Mutating a nanobody against methylated-DNA--[protein]-cysteine S-methyltransferase

The target is a Terrabacteria group methylated-DNA--[protein]-cysteine S-methyltransferase, or possibly one domain of it: MPPTDERIRYATTRTTLGQLLVACSDAGICAVSLGNNDAELLAGLKSRFPRAQIEPANSAMEFPVEAIATIVEEPASARPDTLSLDMRGTPFQLSVWSALTEIEPGTTITYGELARRVGRPTAVRAVARACGANPVGVLVPCHRVIGADGSLTGYASGVERKAALLEREGVR

The starting binder is a nanobody, numbered sequentially along its chain: QVQLQESGGGLVQPGGSLRLSCAASGDTSSIKSMGWYRQSPGKQRELVATITNRNIKMHVYSVKGRFTISRENAKNAWYLQMNSLKPEDTGVYYCHAVLRGGRNSWGQGTQVTVSS

Modelled complex:
Amino acid sequence: MPPTDERIRYATTRTTLGQLLVACSDAGICAVSLGNNDAELLAGLKSRFPRAQIEPANSAMEFPVEAIATIVEEPASARPDTLSLDMRGTPFQLSVWSALTEIEPGTTITYGELARRVGRPTAVRAVARACGANPVGVLVPCHRVIGADGSLTGYASGVERKAALLEREGVR
Amino acid sequence: QVQLQESGGGLVQPGGSLRLSCAASGDTSSIKSMGWYRQSPGKQRELVATITNRNIKMHVYSVKGRFTISRENAKNAWYLQMNSLKPEDTGVYYCHAVLRGGRNSWGQGTQVTVSS
């Protein structure tokens, strides 16, 4: 028997870093993305959940999109423990994303250090790809991982947005 | 130091349910995240689900909709609710804690067997 198609609701709003999309399953927030426009963001959401019924939320005011927009503006104030997240991935992706959540606001680590923390010290490229596959940006802080030389490469929403988030956290 | 004790494993028929429990003792305030791993015979342990101290829950694709990790704050206890069990879910399930400073703690494991 094929599985029943899942329902995913989303809302968008504007931030100083561009359009923000937040998507929720019945279990919690399953996507947070920043981008240039709603069409781009929705296309990315559909790509991530290709078999889901994706529909706009009935009320943006009751959906967490504005709460997350506030966190985008002040990322150091993020309190993921007050938000229910529903992240799905491969075992390797989960190990990387779990390690990302341990990076405190105002700090950074390198991709090499992240690879070491997940027990795969030679898998730096794979770790970087898992960071780029992070479905819940900002709240799961892949923006806090940088190159060994301090470079800000490899952020799915763009290097400029990564730099802005780090600056708002006091990293510069 | 953190000590972890799993319970709740057993033998179950396909389609059945089990609830695994992990009780933590010792310096539990040092725990940053908890995970459930499983080890099938002859294979390496693999992560199945994880939950951070900030209540961020993550599950692998293969258990989507069937397994749910959770935390009971007052008891320093973590759970894995396993529904719609399949023979490929058979293995030893380990509770794992990631601690402050990068250290790890493992439970002894609990056997889950799904067989008709």

Nothing here is measured in a lab: structures and outcomes alike are computed predictions.

The first variant is M58→P, in the binder's CDR2 loop, where the methionine rests against target M87, L94, W97 and S98. It would seem that M58→P leaves predicted affinity far lower than that of the starting design, our baseline. No reliable binding pose emerges. Proline probably cannot fill this largely hydrophobic patch, and its ring may also distort the backbone.

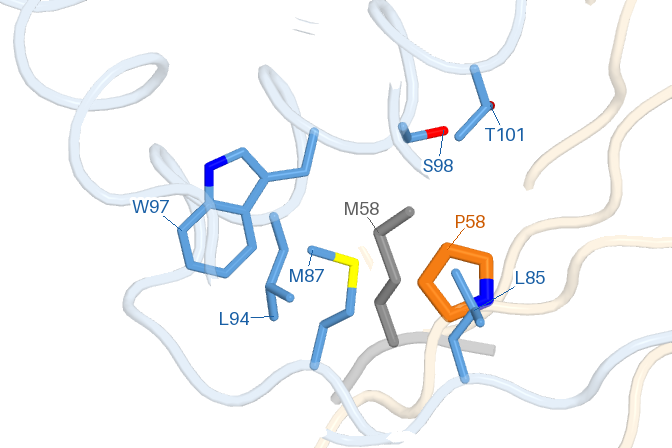
M58→P beside target M87, L94, W97 and S98, with the old side chain gray, the new one orange and target residues blue. Throughout, dashed lines are the polar contacts of just the one model drawn; the text goes by what most predictions agree on, which may be fewer bonds.

T52→I + I56→P + H59→G also lies in CDR2. Binder T52 grazes target T101, I56 sits against target P80, L85 and T101, and the H59 backbone hydrogen-bonds to the backbone of target M87 and G89. This variant is predicted to leave the binder far less able to bind, and its position on the target becomes uncertain. Proline and glycine could both unsettle the backbone here, but no mutation can be blamed alone.

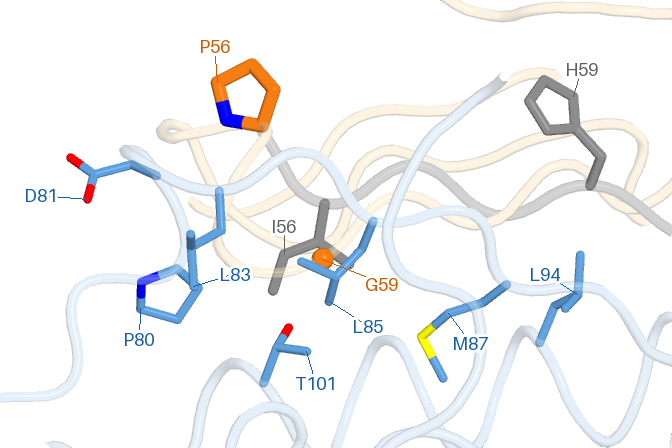
I56→P and H59→G, laid onto the baseline pose, near target P80, L85, M87 and T101.

T50→A shortens a CDR2 residue that only brushes target L94 and S98. Computation places T50→A far below the baseline, without a dependable pose. Such light contacts do not explain so large a loss; the threonine may help hold its neighbors in shape.

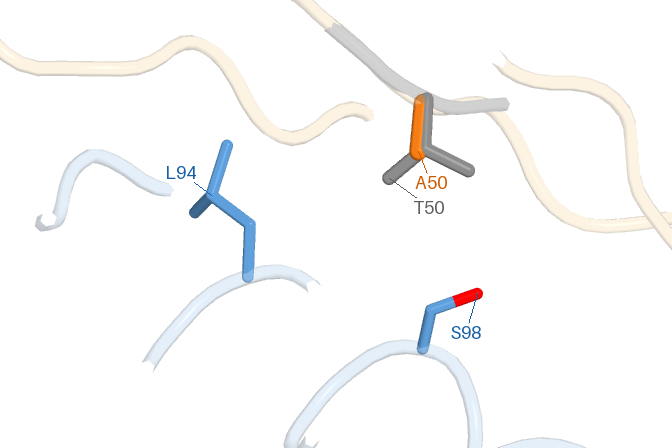
T50→A, laid onto the baseline pose, beside target L94 and S98.

In R54→K + M58→I, the CDR2 arginine being replaced touches target D81 and forms a salt bridge with target E104, while M58 occupies the patch around target M87 and W97. The pair would seem to leave predicted affinity far lower, and the complex cannot be modelled with confidence. Positive charge and hydrophobic character are both retained, so side-chain shape at either position may matter in this pose.

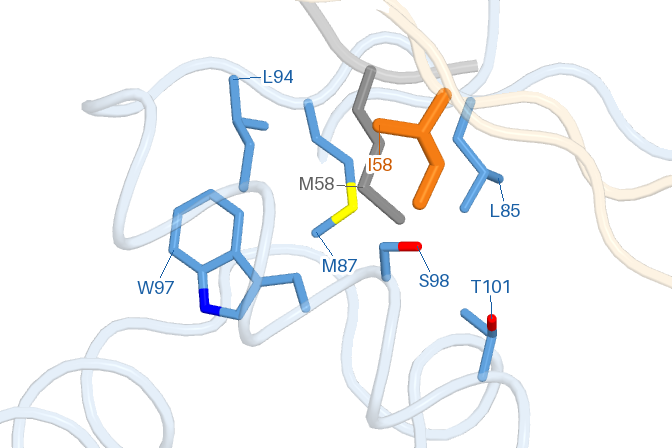
M58→I among target M87, L94, W97 and S98.

R54→I + M58→S + N104→G changes the same CDR2 residues along with CDR3 N104, which has no lasting contact with the target. The variant is expected to leave the binder far less able to bind. No clear pose is found. Losing the salt bridge and putting a small polar group against a hydrophobic patch are both plausible causes.

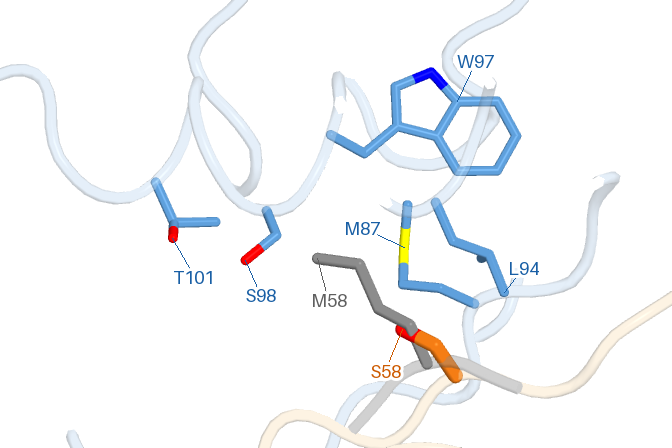
M58→S facing target M87, L94, W97 and S98.

T50→A + R54→Q + I56→S replaces the binder residues lying by target L94, E104 and L85, respectively. The prediction puts it far below the baseline, with no trustworthy placement. T50→A already gives a large loss alone, so we learn little about the other mutations.

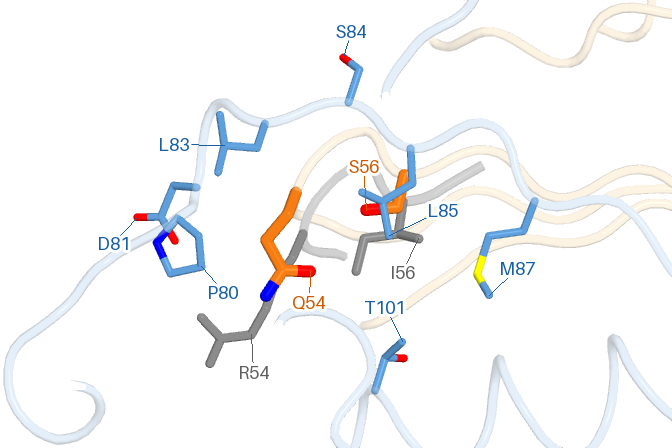
I56→S and R54→Q near target P80, D81, L85 and T101.

S33→K + R54→I + M58→S alters CDR1 S33, which lightly touches target S98 and E102, together with the salt-bridging R54 and hydrophobic M58. Modelled affinity would seem to fall far below the baseline, and the pose is unresolved. R54→I + M58→S has now appeared in two large losses, which casts suspicion on that pair and leaves the lysine's role open.

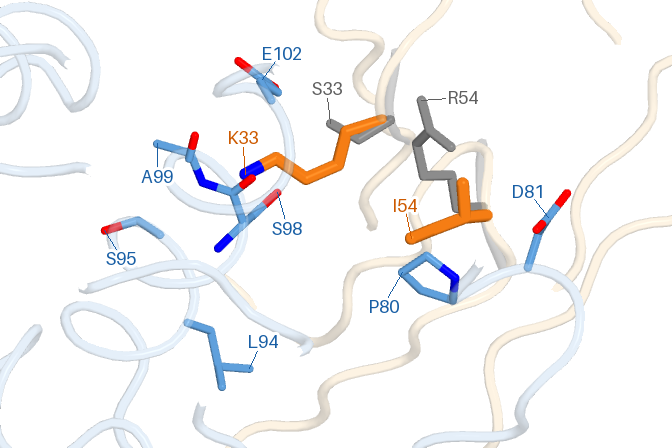
R54→I and S33→K, laid onto the baseline pose, with target D81, S98 and E102.

T52→V + N55→A + I56→N stays within CDR2. Binder T52 skims target T101, N55 skims target D81 and L83, and I56 leans on target P80, L85 and T101. This variant is predicted to be far less able to bind, again without a settled pose. Polar asparagine may suit that mostly nonpolar surface poorly, although its effect is not isolated.

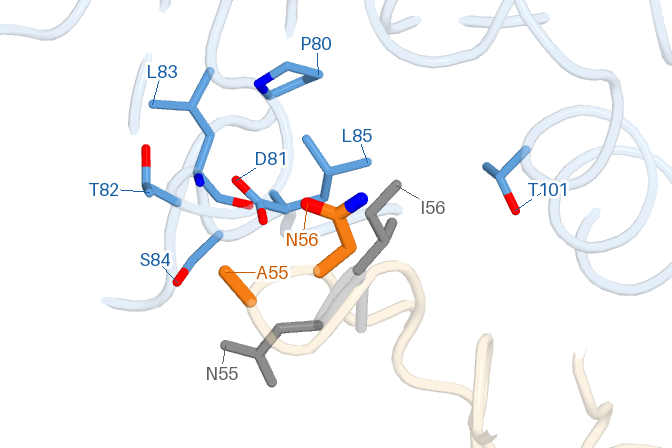
I56→N and N55→A alongside target P80, D81, L83, L85 and T101.

K57→I replaces a CDR2 lysine whose contact is a backbone hydrogen bond with the backbone of target M87. Computation places K57→I above the baseline, and it becomes the new baseline. The pose shifts: I57 lies against target T82 and S84, and its backbone pairs with that of target L83 and L85. Beta-branched isoleucine favors an extended backbone, which probably suits pairing with this target strand.

Elsewhere, binder K32 gains a hydrogen bond to the backbone of target E102 and contact with target E104, and binder R54 trades target D81 for P105. Binder M58 and V60 lose touch with target L94 and P91, respectively.

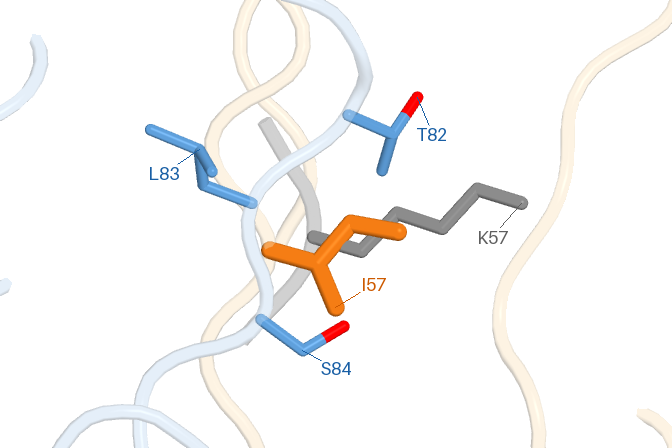
K57→I by target T82, L83 and S84, with the old binder laid onto the new pose.

S33→R changes a CDR1 serine that, in the shifted pose, touches and hydrogen-bonds to target E102. It would seem that S33→R leaves predicted affinity lower, so the baseline stands. The arginine forms a salt bridge with target E102 and a hydrogen bond to target S98, but binder K32 loses its contact with target E104. The larger side chain may be hard to accommodate among its present neighbors, despite the attractive charge.

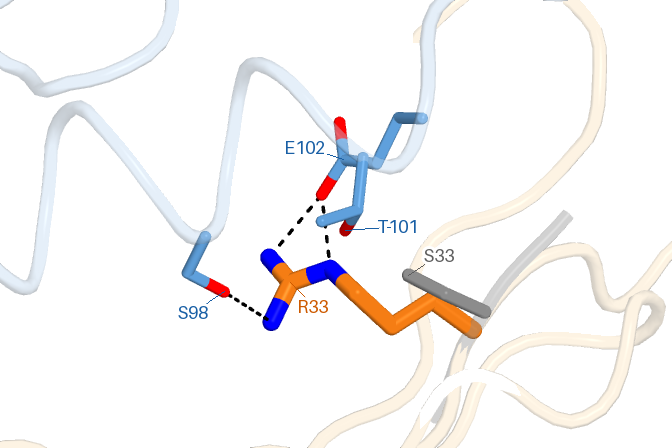
S33→R next to target S98, T101 and E102.

N55→G + M58→I + L99→S spans CDR2 and CDR3. Binder N55 now touches target T82 and pairs backbones with target L83, M58 contacts target M87, W97 and S98, and L99 makes no persistent contact. The variant is predicted to leave the binder better able to bind, and all its mutations carry forward.

G55 keeps the backbone pairing, I58 nestles against target L85, M87 and S98, and S99 still has no steady partner. Binder K32 gains a salt bridge with target E104 and is no longer close to the like-charged target R117. Framework E46 and Y61 gain contact with target P91 and P2, respectively. M58→I earlier accompanied a large loss, so its value may depend on the pose or on its companion mutations.

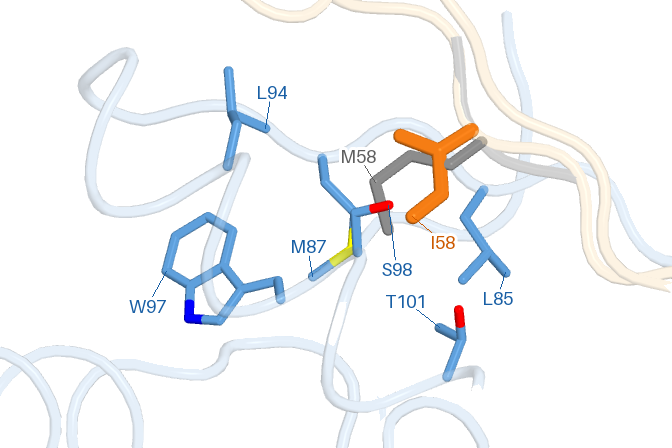
M58→I with target L85, M87, W97 and S98.

S33→R + N104→E replaces the serine bonded to target E102 and a CDR3 asparagine that now hydrogen-bonds to the backbone of target R117. The pair is computed to fall far below the baseline, with no convincing pose. Glutamate lacks asparagine's ability to donate a side-chain hydrogen bond to a backbone carbonyl, which may add to any cost of the arginine.

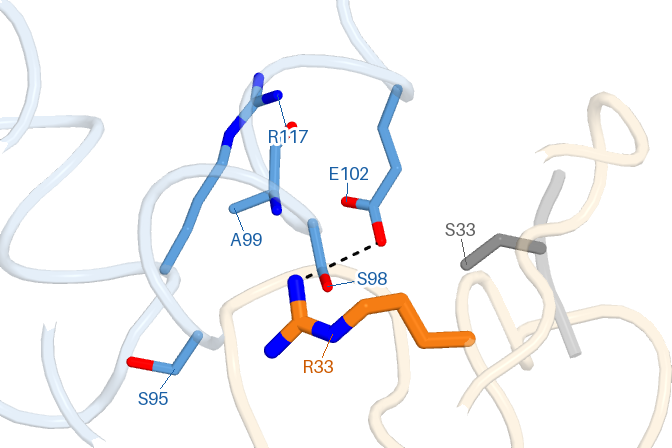
S33→R near target S98, A99, E102 and R117.

T52→N changes a CDR2 threonine resting on target T101. The mutation would seem to leave predicted affinity higher, and it joins the baseline. N52 hydrogen-bonds to the backbone of target T101. Because the mutation stands alone, the gain belongs to it, probably through this bond. The isoleucine and valine tried here earlier have no side-chain group that could make it.

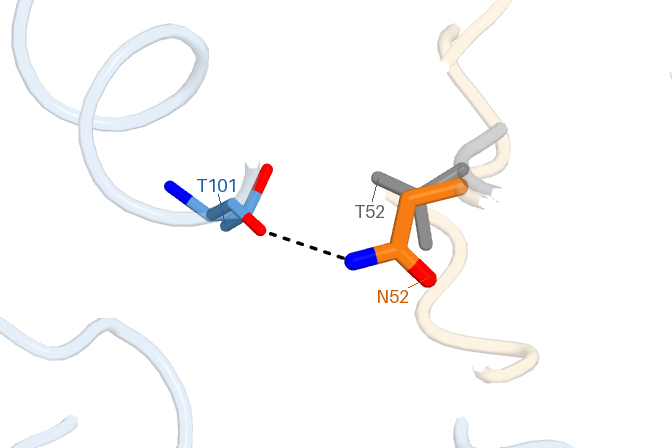
T52→N beside target T101.

S33→R + G55→K + V98→S touches every CDR. Binder S33 hydrogen-bonds to target E102, CDR3 V98 lies against that same glutamate, and G55 pairs backbones with target L83. The variant is expected to leave the binder better able to bind, and it becomes the baseline.

R33 forms a salt bridge with target E102 and lies against target S98, hydrogen-bonding to its side chain and backbone. The binder's own S98 hydrogen-bonds to target E102, while K55 keeps the backbone pairing and adds contact with target T82. Why does arginine fare better now? Exchanging valine for a small polar residue may give it room around the glutamate, but the lysine and the intervening mutations could also contribute.

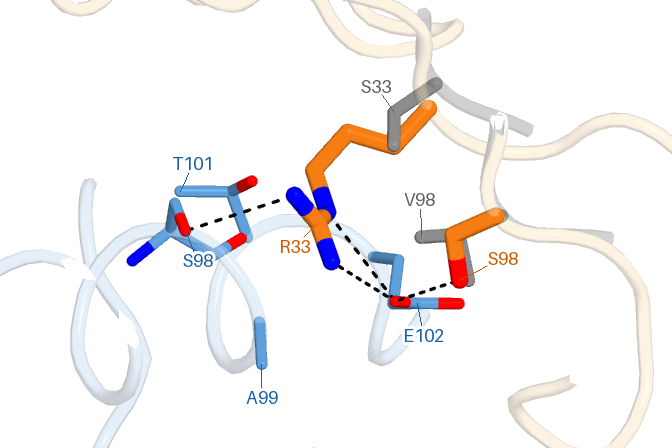
Binder S33→R and V98→S around target S98, A99 and E102.

N52→S + R54→T returns to CDR2. Binder N52 bonds to the backbone of target T101, while R54 forms a salt bridge with target E104, touches target P105 and sits near the like-charged target R79. The prediction places this pair above the baseline, and both mutations are kept.

S52 and T54 each hydrogen-bond to the backbone of target T101, with S52 also resting on that residue and T54 on target E104. Binder N53 gains a hydrogen bond to target E104, and binder K32 forms a salt bridge with it while touching target E102. Removing the arginine may relieve repulsion while its neighbors satisfy the glutamate. The earlier losses involving position 54 came before the pose shift and with different companions.

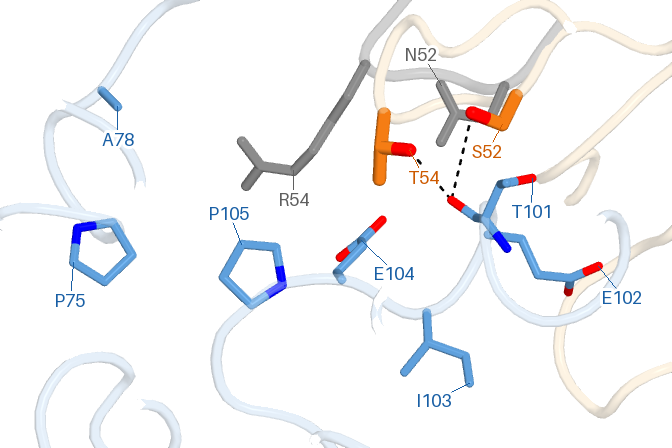
R54→T and N52→S near target T101, E102, E104 and P105.

This last variant is the best design overall, predicted to bind far better than the start. It carries S33→R + T52→S + R54→T + N55→K + K57→I + M58→I + V98→S + L99→S: QVQLQESGGGLVQPGGSLRLSCAASGDTSSIKRMGWYRQSPGKQRELVATISNTKIIIHVYSVKGRFTISRENAKNAWYLQMNSLKPEDTGVYYCHASSRGGRNSWGQGTQVTVSS

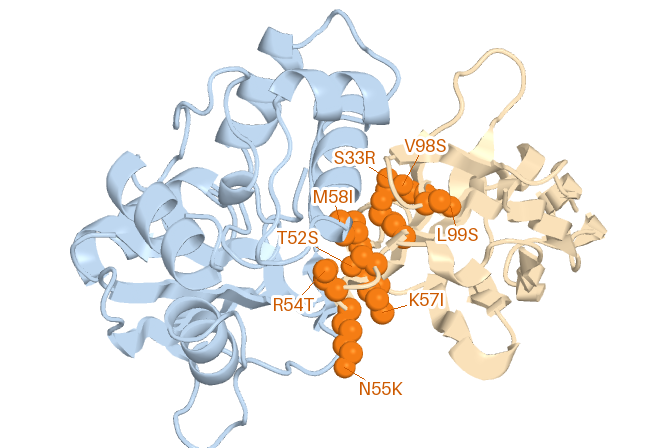
The whole final complex, with the target pale blue, the binder pale orange and side chains that differ from the start as orange spheres.

The predictions favor a binder whose CDR2 runs along the target strand at L83 to L85. Binder positions 55 and 57 supply the backbone pairing, with isoleucine preferred over lysine at 57 and several side chains tolerated at 55. Hydrophobic residues at binder 56 and 58 cover target L83, L85 and M87, while framework L47 and V60 cover target L94.

Around target T101, E102 and E104, the predictions favor polar partners: small hydrogen-bonding side chains at binder 52, 53, 54 and 98, and positive charges at binder 32 and 33. Arginine at 33 is supported only in a design that also has binder K55 and S98. In CDR3, G101 and N104 add hydrogen bonds to target R116 and R117.

The predictions argue against proline at binder 58 and alanine at 50. Less firmly, because these came in combinations, they argue against serine at 58, proline or polar residues at 56, purely hydrophobic residues at 52 and glutamate at 104. They favor judging each charge together with its neighbors, since a new salt bridge to this target does not by itself ensure better predicted binding.